Engineer: How does a binder grip a surface that mixes greasy leucine and methionine side chains with histidines, arginines and lysines? That is the problem at this site on a cation-binding protein from Bacteroidota, possibly a single domain of it.

The target sequence is: MMSEPIKRHEALQPLSREHHQGLLLAMKVGKGLKKGVALNRIKKYVDWFFSHYLKSHFEAEEKYAFPILDDDHPGVQQALEEHRKIEAFVKSPMHGIQEEQLIEFKQLLEGHIRLEERQLFNEIQEKATAEELQKLEEVLNEADFCLTWSDEFWK

The starting minibinder, 77 residues long, is: MESKSQKELREFIEKNGYDYEEVKYLNIVIPLIDFLIDYKDYIDAGFTKEDLIEFIKEEAYGGEKLVNLFIEFIKQR

Modelled complex:
Amino acid sequence: MMSEPIKRHEALQPLSREHHQGLLLAMKVGKGLKKGVALNRIKKYVDWFFSHYLKSHFEAEEKYAFPILDDDHPGVQQALEEHRKIEAFVKSPMHGIQEEQLIEFKQLLEGHIRLEERQLFNEIQEKATAEELQKLEEVLNEADFCLTWSDEFWK
Amino acid sequence: MESKSQKELREFIEKNGYDYEEVKYLNIVIPLIDFLIDYKDYIDAGFTKEDLIEFIKEEAYGGEKLVNLFIEFIKQR
């Protein structure tokens, strides 16, 4: 644990709240794997979550948040690579999915969110100009998490 | 309007010497009040108390005393 809590700039809070939902997705994947749930059921949920939440989340970060840092920032390059890896997993066929692929996806998503929350968002809010922060406040919208998923395999 | 769970958290935090209005929006992973808003829904969804405590311990990134206090609040529920 760190010594002091972080006050996340309000402009980035919508993205941080979506990160919380992403970490809950990772927990649900983990519980499904531990219970021996059919892997296709877990993958279906991952794909659904990506299409309804993560796709637009990645687009908003890439368009509005990451550009506040330099184009060649190593953390931004890592985050972009991780976006592409997550997208590739979602596009991969459901037929023949292996447990190891879901374990790797869970670890990738968790590490990716930690990179953004613990390093990149701190740097972004510190470097951003007042105009850039105002733009973020105007364009970032909190995702509507009222949609439900009927196959609650993690229970 | 303040829910029952929000009131319980506020009273617990203030009993332990914090000004709840100053700390409720501080991020330990997400704002503390957002965790509380969702707490019952986590339990109803089948996450155990231990799952939530483990999640907080793994993902919290600041405020050791406040994090430990919030974990203690969860343990008592």

Analyst: Every structure and every effect on binding discussed here is computed, not measured. The binder's third and fourth helices lie against the target around His20, Leu23 and Met27, while its loops reach the target's N-terminal stretch and Arg118. Each round mutates the parent, meaning the best binder so far.

Engineer: Round 1 is Tyr61Trp, at a loop residue resting against target Ile6 and Arg118. What happens?

Analyst: Predicted binding is essentially unchanged, so the parent stays. Tryptophan keeps the same partners, and binder Asp38 gains a hydrogen bond to target His20. Either aromatic ring seems to fit.

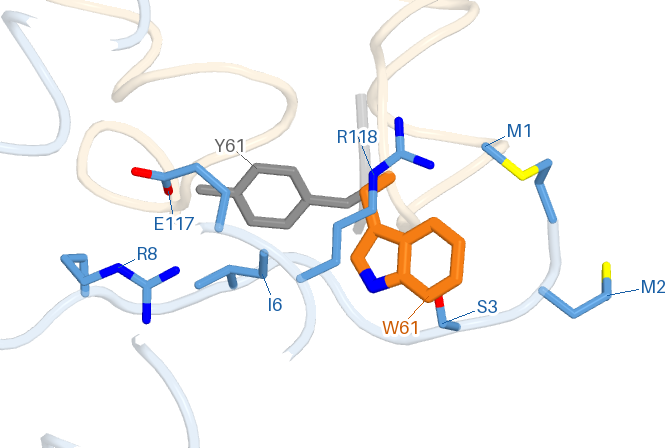
Tyr61Trp, with the old side chain gray, the new one orange, and target residues including Ile6 and Arg118 blue. Here and below, any dashes link polar atoms that lie close in one sampled model; the description keeps to bonds found in a majority of the models.

Engineer: Round 2 pairs Asn27Ser with Phe47Tyr, both in loops. Asn27 hydrogen-bonds to target Ile6, backbone to backbone, and Phe47 lies against target Met27, Lys28 and Lys31.

Analyst: The pair is predicted to impair binding and is dropped. No reliable bound arrangement emerges, so there are no new contacts to show which mutation is responsible.

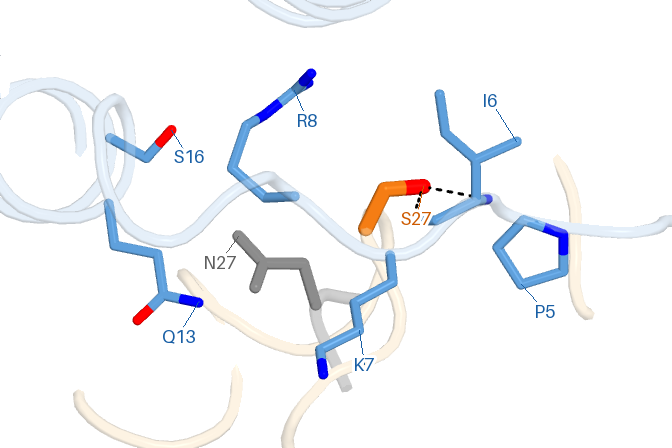
Asn27Ser beside target Ile6, Arg8 and Ser16.

Engineer: What about Phe35Glu in round 3? That ring, on the third helix, touches target His20.

Analyst: It makes little difference to predicted binding and is not kept. Glu35 has no lasting target contact, while binder Leu26 picks up target Ile6. The ring apparently contributes little in this parent.

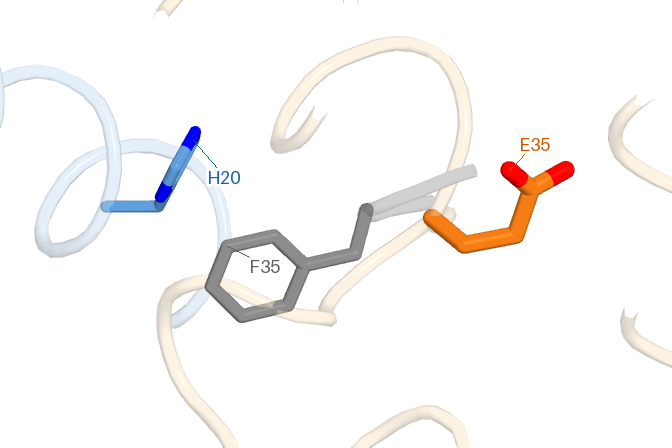
Phe35Glu near target His20.

Engineer: Round 4 combines Asp51Ile and Tyr61Gly. Asp51, on the fourth helix, forms a salt bridge with target Lys31, and Tyr61 meets target Ile6 and Arg118.

Analyst: Together they are predicted to impair binding, and the parent stands. The variant cannot be placed with confidence. Losing either the charge pair or the ring could be the cause.

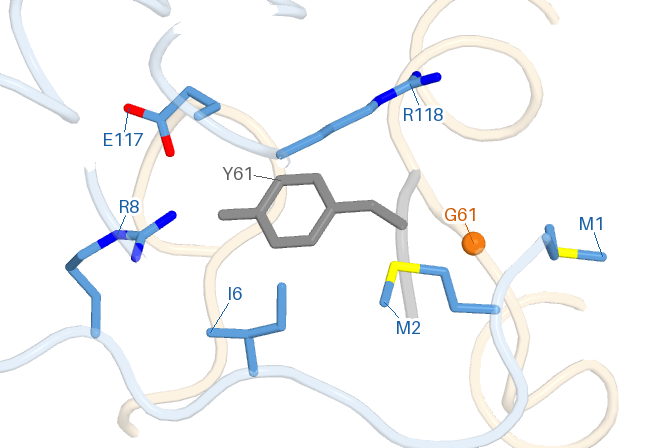
Tyr61Gly overlaid on the parent's pose, near target Ile6 and Arg118.

Engineer: Round 5 brings Leu26Ile and Glu58Lys. Loop residue Leu26 contacts target Pro5 and Lys7, while the backbone of Glu58, on the fourth helix, hydrogen-bonds to target Arg118.

Analyst: Predicted binding stays about level, and neither is kept. Ile26 retains only Pro5, and Lys58 just grazes Arg118. Binder Tyr25 and Asn27 gain hydrogen bonds to target Gln13 and Ser16, respectively, which may offset the losses.

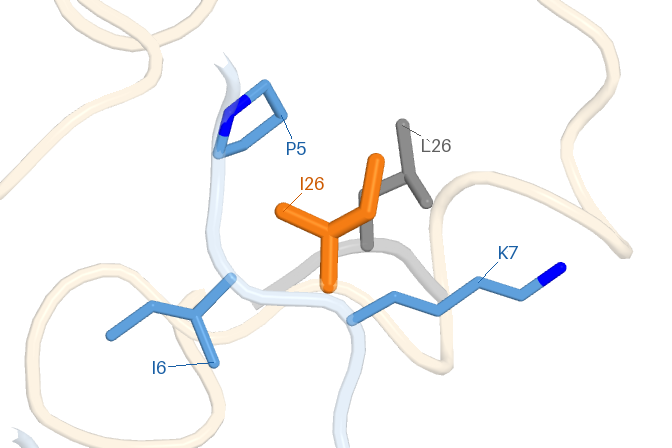
Leu26Ile beside target Pro5, Ile6 and Lys7.

Engineer: Round 6 is Glu59Asn, on the fourth helix. The glutamate touches target Leu23, forms salt bridges with target Arg114 and Arg118, and hydrogen-bonds to Arg118 through its backbone.

Analyst: This mutation is predicted to improve binding, and it enters the parent. Asn59 keeps the Leu23 contact and the backbone bond, and makes a hydrogen bond to Arg114. The backbone of binder Glu58 switches from Arg118 to Arg114, and binder Phe55 reaches target Leu24. A shorter, neutral side chain may let the helix settle better, though the contacts do not fully explain why that outweighs the lost salt bridges.

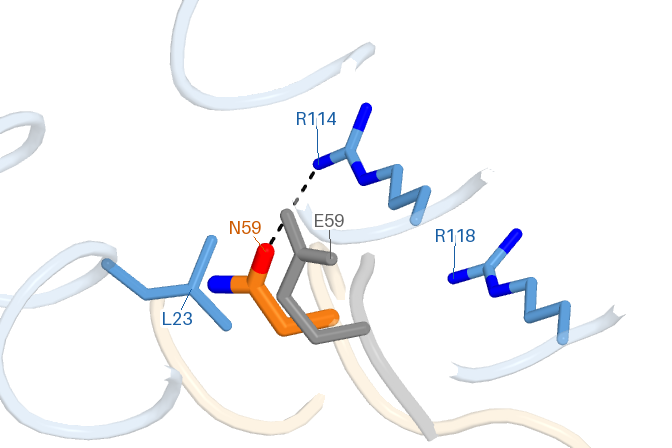
Glu59Asn with target Leu23, Arg114 and Arg118.

Engineer: Round 7 has Tyr42Asp and Tyr61Glu. Tyr42, on the third helix, hydrogen-bonds to target His20 and leans on it and Leu24. Tyr61 still meets target Ile6 and Arg118.

Analyst: These are predicted to impair binding and are set aside. There is no dependable model of the complex, but acids may be poor substitutes for aromatic packing, even beside arginine.

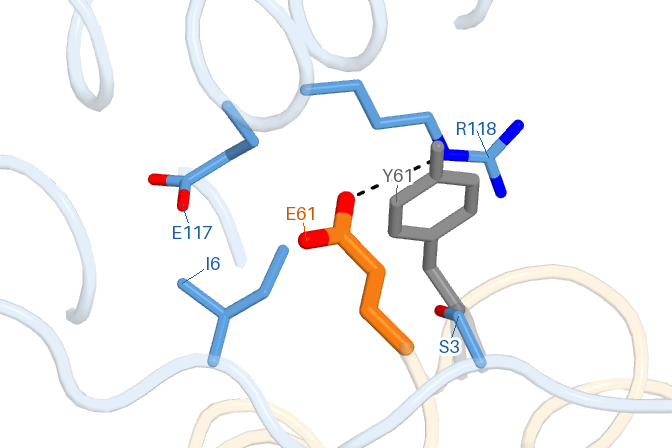
Tyr61Glu near target Ile6, Glu117 and Arg118.

Engineer: And round 8, Phe55Tyr with Asn59Arg? Phe55, on the fourth helix, contacts target His20, Leu23, Leu24 and Met27. Asn59 engages target Leu23, Arg114 and Arg118.

Analyst: The prediction is impaired binding, with no trustworthy placement, so the parent remains. A hydroxyl may sit badly on the greasy patch, or the target's arginines may repel Arg59. The two effects cannot be separated.

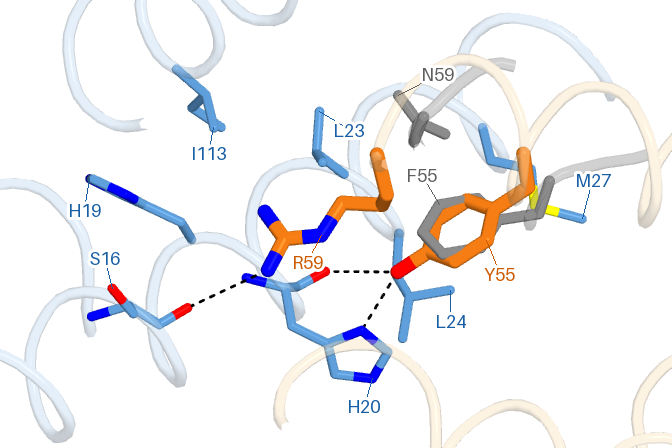
Phe55Tyr and Asn59Arg, with target His20, Leu23, Leu24 and Met27.

Engineer: Round 9 introduces Leu52Ile and Ala60Asp. Leu52, on the fourth helix, has no persistent target contact, and loop residue Ala60 only brushes target Arg118.

Analyst: The combination is predicted to improve binding, and both carry forward. Neither new residue holds on to the target, so the effect is probably indirect. Binder Tyr25 gains a backbone-to-backbone hydrogen bond with target Arg8 and packing against Gln13, and binder Leu26 trades target Lys7 for Ile6. Binder Ile30 and Asp44 lose contacts with target His20 and Lys155, respectively.

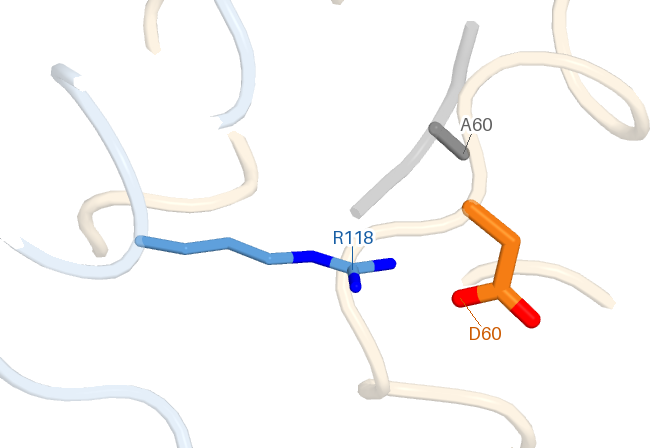
Ala60Asp near target Arg118, with the earlier binder overlaid on the new pose.

Engineer: Round 10 is Gly62Trp. This loop glycine makes glancing contact with target Met2, Ser3 and Arg118.

Analyst: Tryptophan is predicted to impair binding severely and is discarded. No convincing complex forms in the model. The loop may lack room for the ring, or need a backbone shape that glycine adopts more easily.

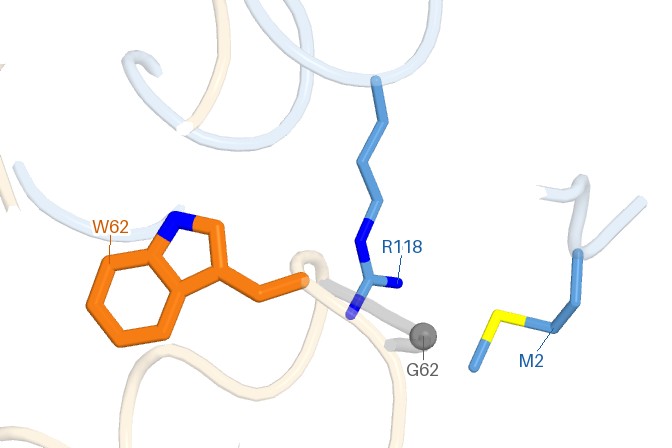
Gly62Trp overlaid on the parent's pose, near target Met2 and Arg118.

Engineer: Round 11 joins Asn27Gln and Glu54Met. Asn27 now hydrogen-bonds to target Asn122 and the backbones of target Ile6 and Glu117. Glu54, on the fourth helix, scarcely reaches target Lys34.

Analyst: Predicted binding is greatly impaired, the placement is uncertain, and neither is retained. Glutamine's extra methylene could misalign that hydrogen-bond network, although Glu54Met may share the blame.

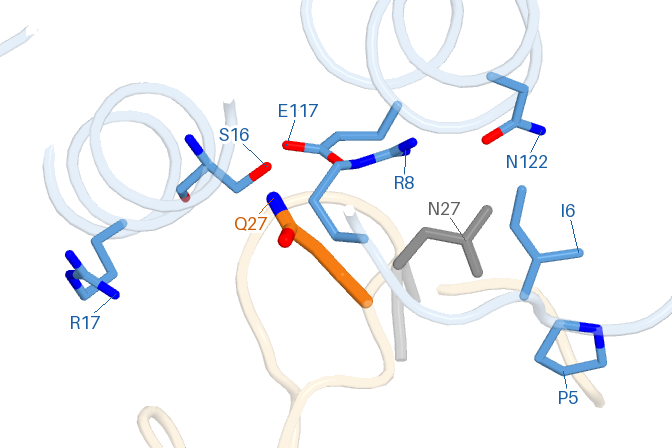
Asn27Gln overlaid on the parent's pose, among target Ile6, Glu117 and Asn122.

Engineer: What does Ile30Glu do in round 12? Ile30, on the third helix, nestles against target Arg8, Gln13, Ser16 and Arg17.

Analyst: It is predicted to impair binding sharply, so isoleucine stays. Glu30 forms a salt bridge with Arg17, but the binder shifts, and its Tyr25 and Leu26 lose contacts with target Arg8, Gln13 and Ile6. Polar target residues also offer carbon surfaces, and packing against those seems worth more here than a charge pair.

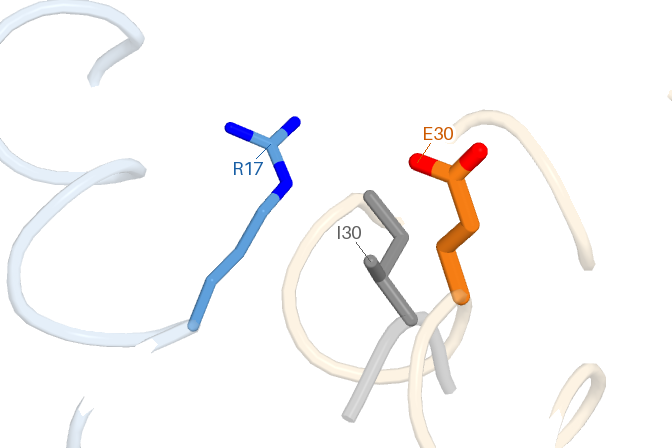
Ile30Glu beside target Arg17, with the parent overlaid on the new pose.

Engineer: Round 13 puts Pro31Val and Asp34Asn on the third helix. Pro31 sits against target His19 and Glu117, with a backbone hydrogen bond to target His20, which Asp34 also touches.

Analyst: The model predicts much impaired binding, and both are dropped. Val31 only skims His20, Asn34 moves to target Arg17, and binder Asn27 loses a hydrogen bond to the backbone of target Ile6. Proline's compact ring may help seat this region, but it is not tested alone.

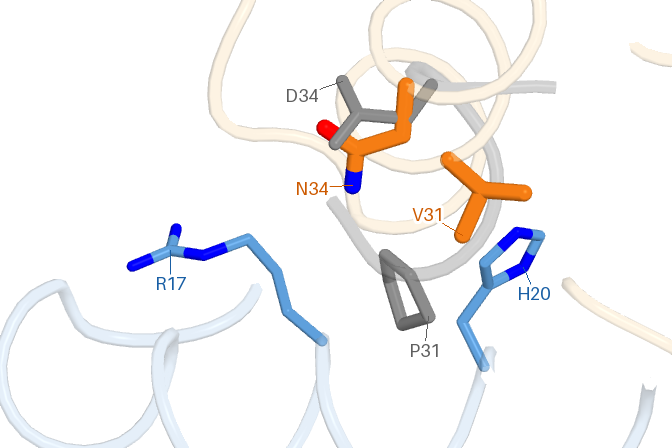
Pro31Val and Asp34Asn near target Arg17 and His20, with the parent overlaid on the new pose.

Engineer: Round 14 combines Leu26His with Phe35Glu. Leu26 rests on target Pro5 and Ile6, and Phe35 now spans target His20, Leu23, Leu24 and Met27.

Analyst: They are predicted to impair binding heavily, leaving no credible complex, and the parent is unchanged. Phe35Glu is harmless in round 3, but here the ring covers a hydrophobic patch, so its loss may cost more. The more polar His26 could also contribute.

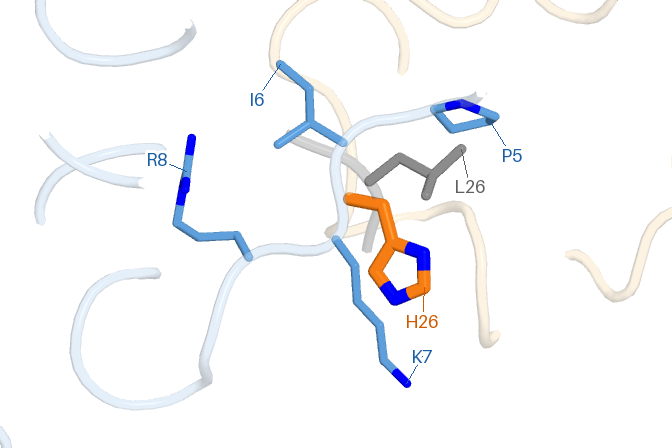
Leu26His beside target Pro5, Ile6, Lys7 and Arg8.

Engineer: Round 15 is Tyr42Val alone. The tyrosine hydrogen-bonds to target His20 and lies against target Leu24.

Analyst: Valine is predicted to impair binding by a wide margin and is rejected. It makes no sustained target contact, and a new backbone bond from binder Gly46 to target Lys31 does not compensate. The position appears to need tyrosine's reach, its hydroxyl, or both.

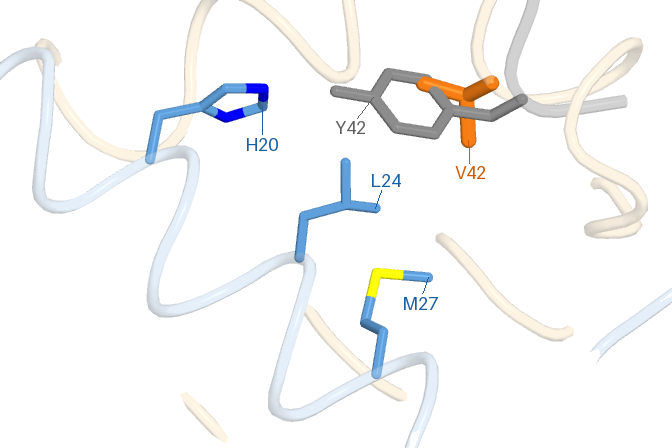
Tyr42Val with target His20, Leu24 and Met27.

Engineer: Round 16 pairs Asp60Ala with Tyr61Glu. Asp60 has no regular target partner. Tyr61 now lies along target Arg114, Glu117 and Arg118, with a backbone hydrogen bond to Arg118.

Analyst: Strongly impaired binding is predicted, without a reliable placement, so neither survives. As in round 7, losing the ring is a plausible cause, but again a second mutation clouds the reading.

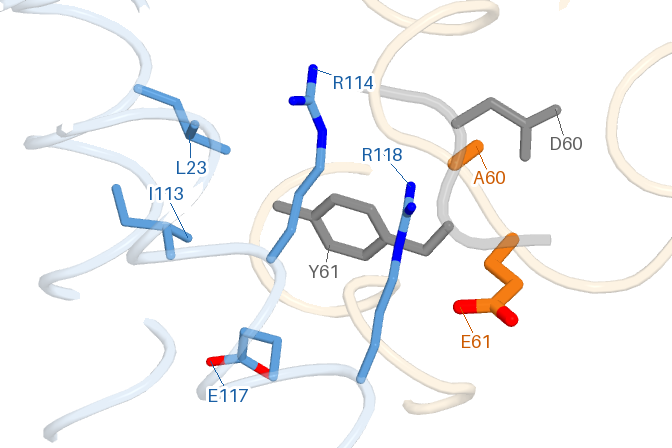
Tyr61Glu and Asp60Ala near target Arg114, Glu117 and Arg118.

Engineer: Round 17 has Phe55Trp and Tyr61Ile. Phe55 now contacts target Leu23, Ala26 and Met27, and Tyr61 has the partners just described.

Analyst: This pair is predicted to impair binding greatly and is not adopted. Trp55 keeps Leu23 and Met27, while Ile61 holds only target Arg118. Binder Leu26, Pro31 and Asp51 also lose packing. The bulkier Trp55 may displace the binder, or isoleucine may cover the arginines less well than a flat ring.

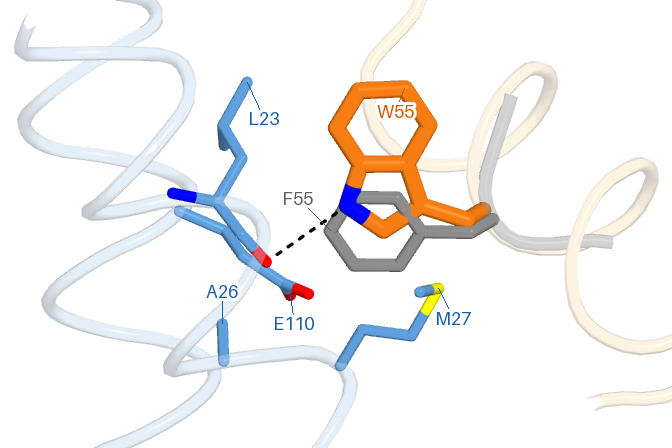
Phe55Trp beside target Leu23, Ala26 and Met27.

Engineer: Round 18 has Phe55Met and Gly63Asn. Phe55 again starts on target Leu23, Ala26 and Met27, and loop residue Gly63 lightly touches target Pro5.

Analyst: These mutations are predicted to improve binding greatly, and both are kept. Met55 lies against Leu23 and Met27, Asn63 settles onto Pro5, and binder Asn59 regains contact with target Leu23. Flexible methionine may fit the patch better, and asparagine may steady the loop against the target, but neither can take sole credit.

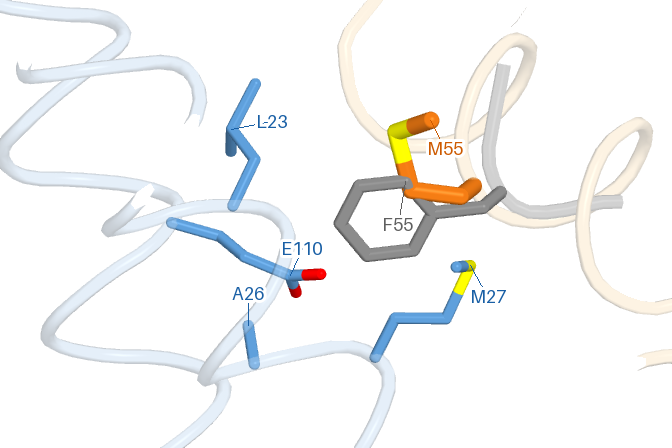
Phe55Met beside target Leu23, Ala26 and Met27.

Engineer: Which design is best overall?

Analyst: The one from round 18, carrying Leu52Ile, Phe55Met, Glu59Asn, Ala60Asp and Gly63Asn. It is predicted to bind far better than the start, and its interface is modelled with confidence.

Its sequence is: MESKSQKELREFIEKNGYDYEEVKYLNIVIPLIDFLIDYKDYIDAGFTKEDIIEMIKENDYGNEKLVNLFIEFIKQR

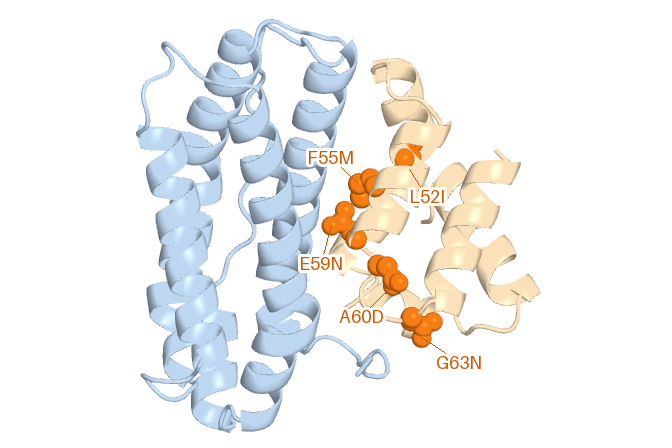
The whole final complex, with the target pale blue, the binder pale orange, and side chains that differ from the start as orange spheres.

Engineer: So what does this target want from a binder?

Analyst: The predictions favor a hydrophobic center, with binder Phe35, Phe47 and Met55 covering the patch around target Leu23, Leu24 and Met27, and binder Tyr42 reaching target His20. Beside it, binder Tyr25 and Asn27 pair with the backbone of the target's N-terminal loop, supported by nonpolar Leu26, Ile30 and Pro31. Near target Arg114 and Arg118, they favor a neutral asparagine at binder position 59 and probably an aromatic ring at 61. Binder Asp51, Glu54 and Glu58 supply salt bridges to target lysines. Ile52 with Asp60, and Met55 with Asn63, are supported only as pairs.

The predictions argue most directly against glutamate at binder position 30, valine at 42 and tryptophan at 62. Despite the target's many positive charges, they give no support to trading a well-packed side chain for an acid.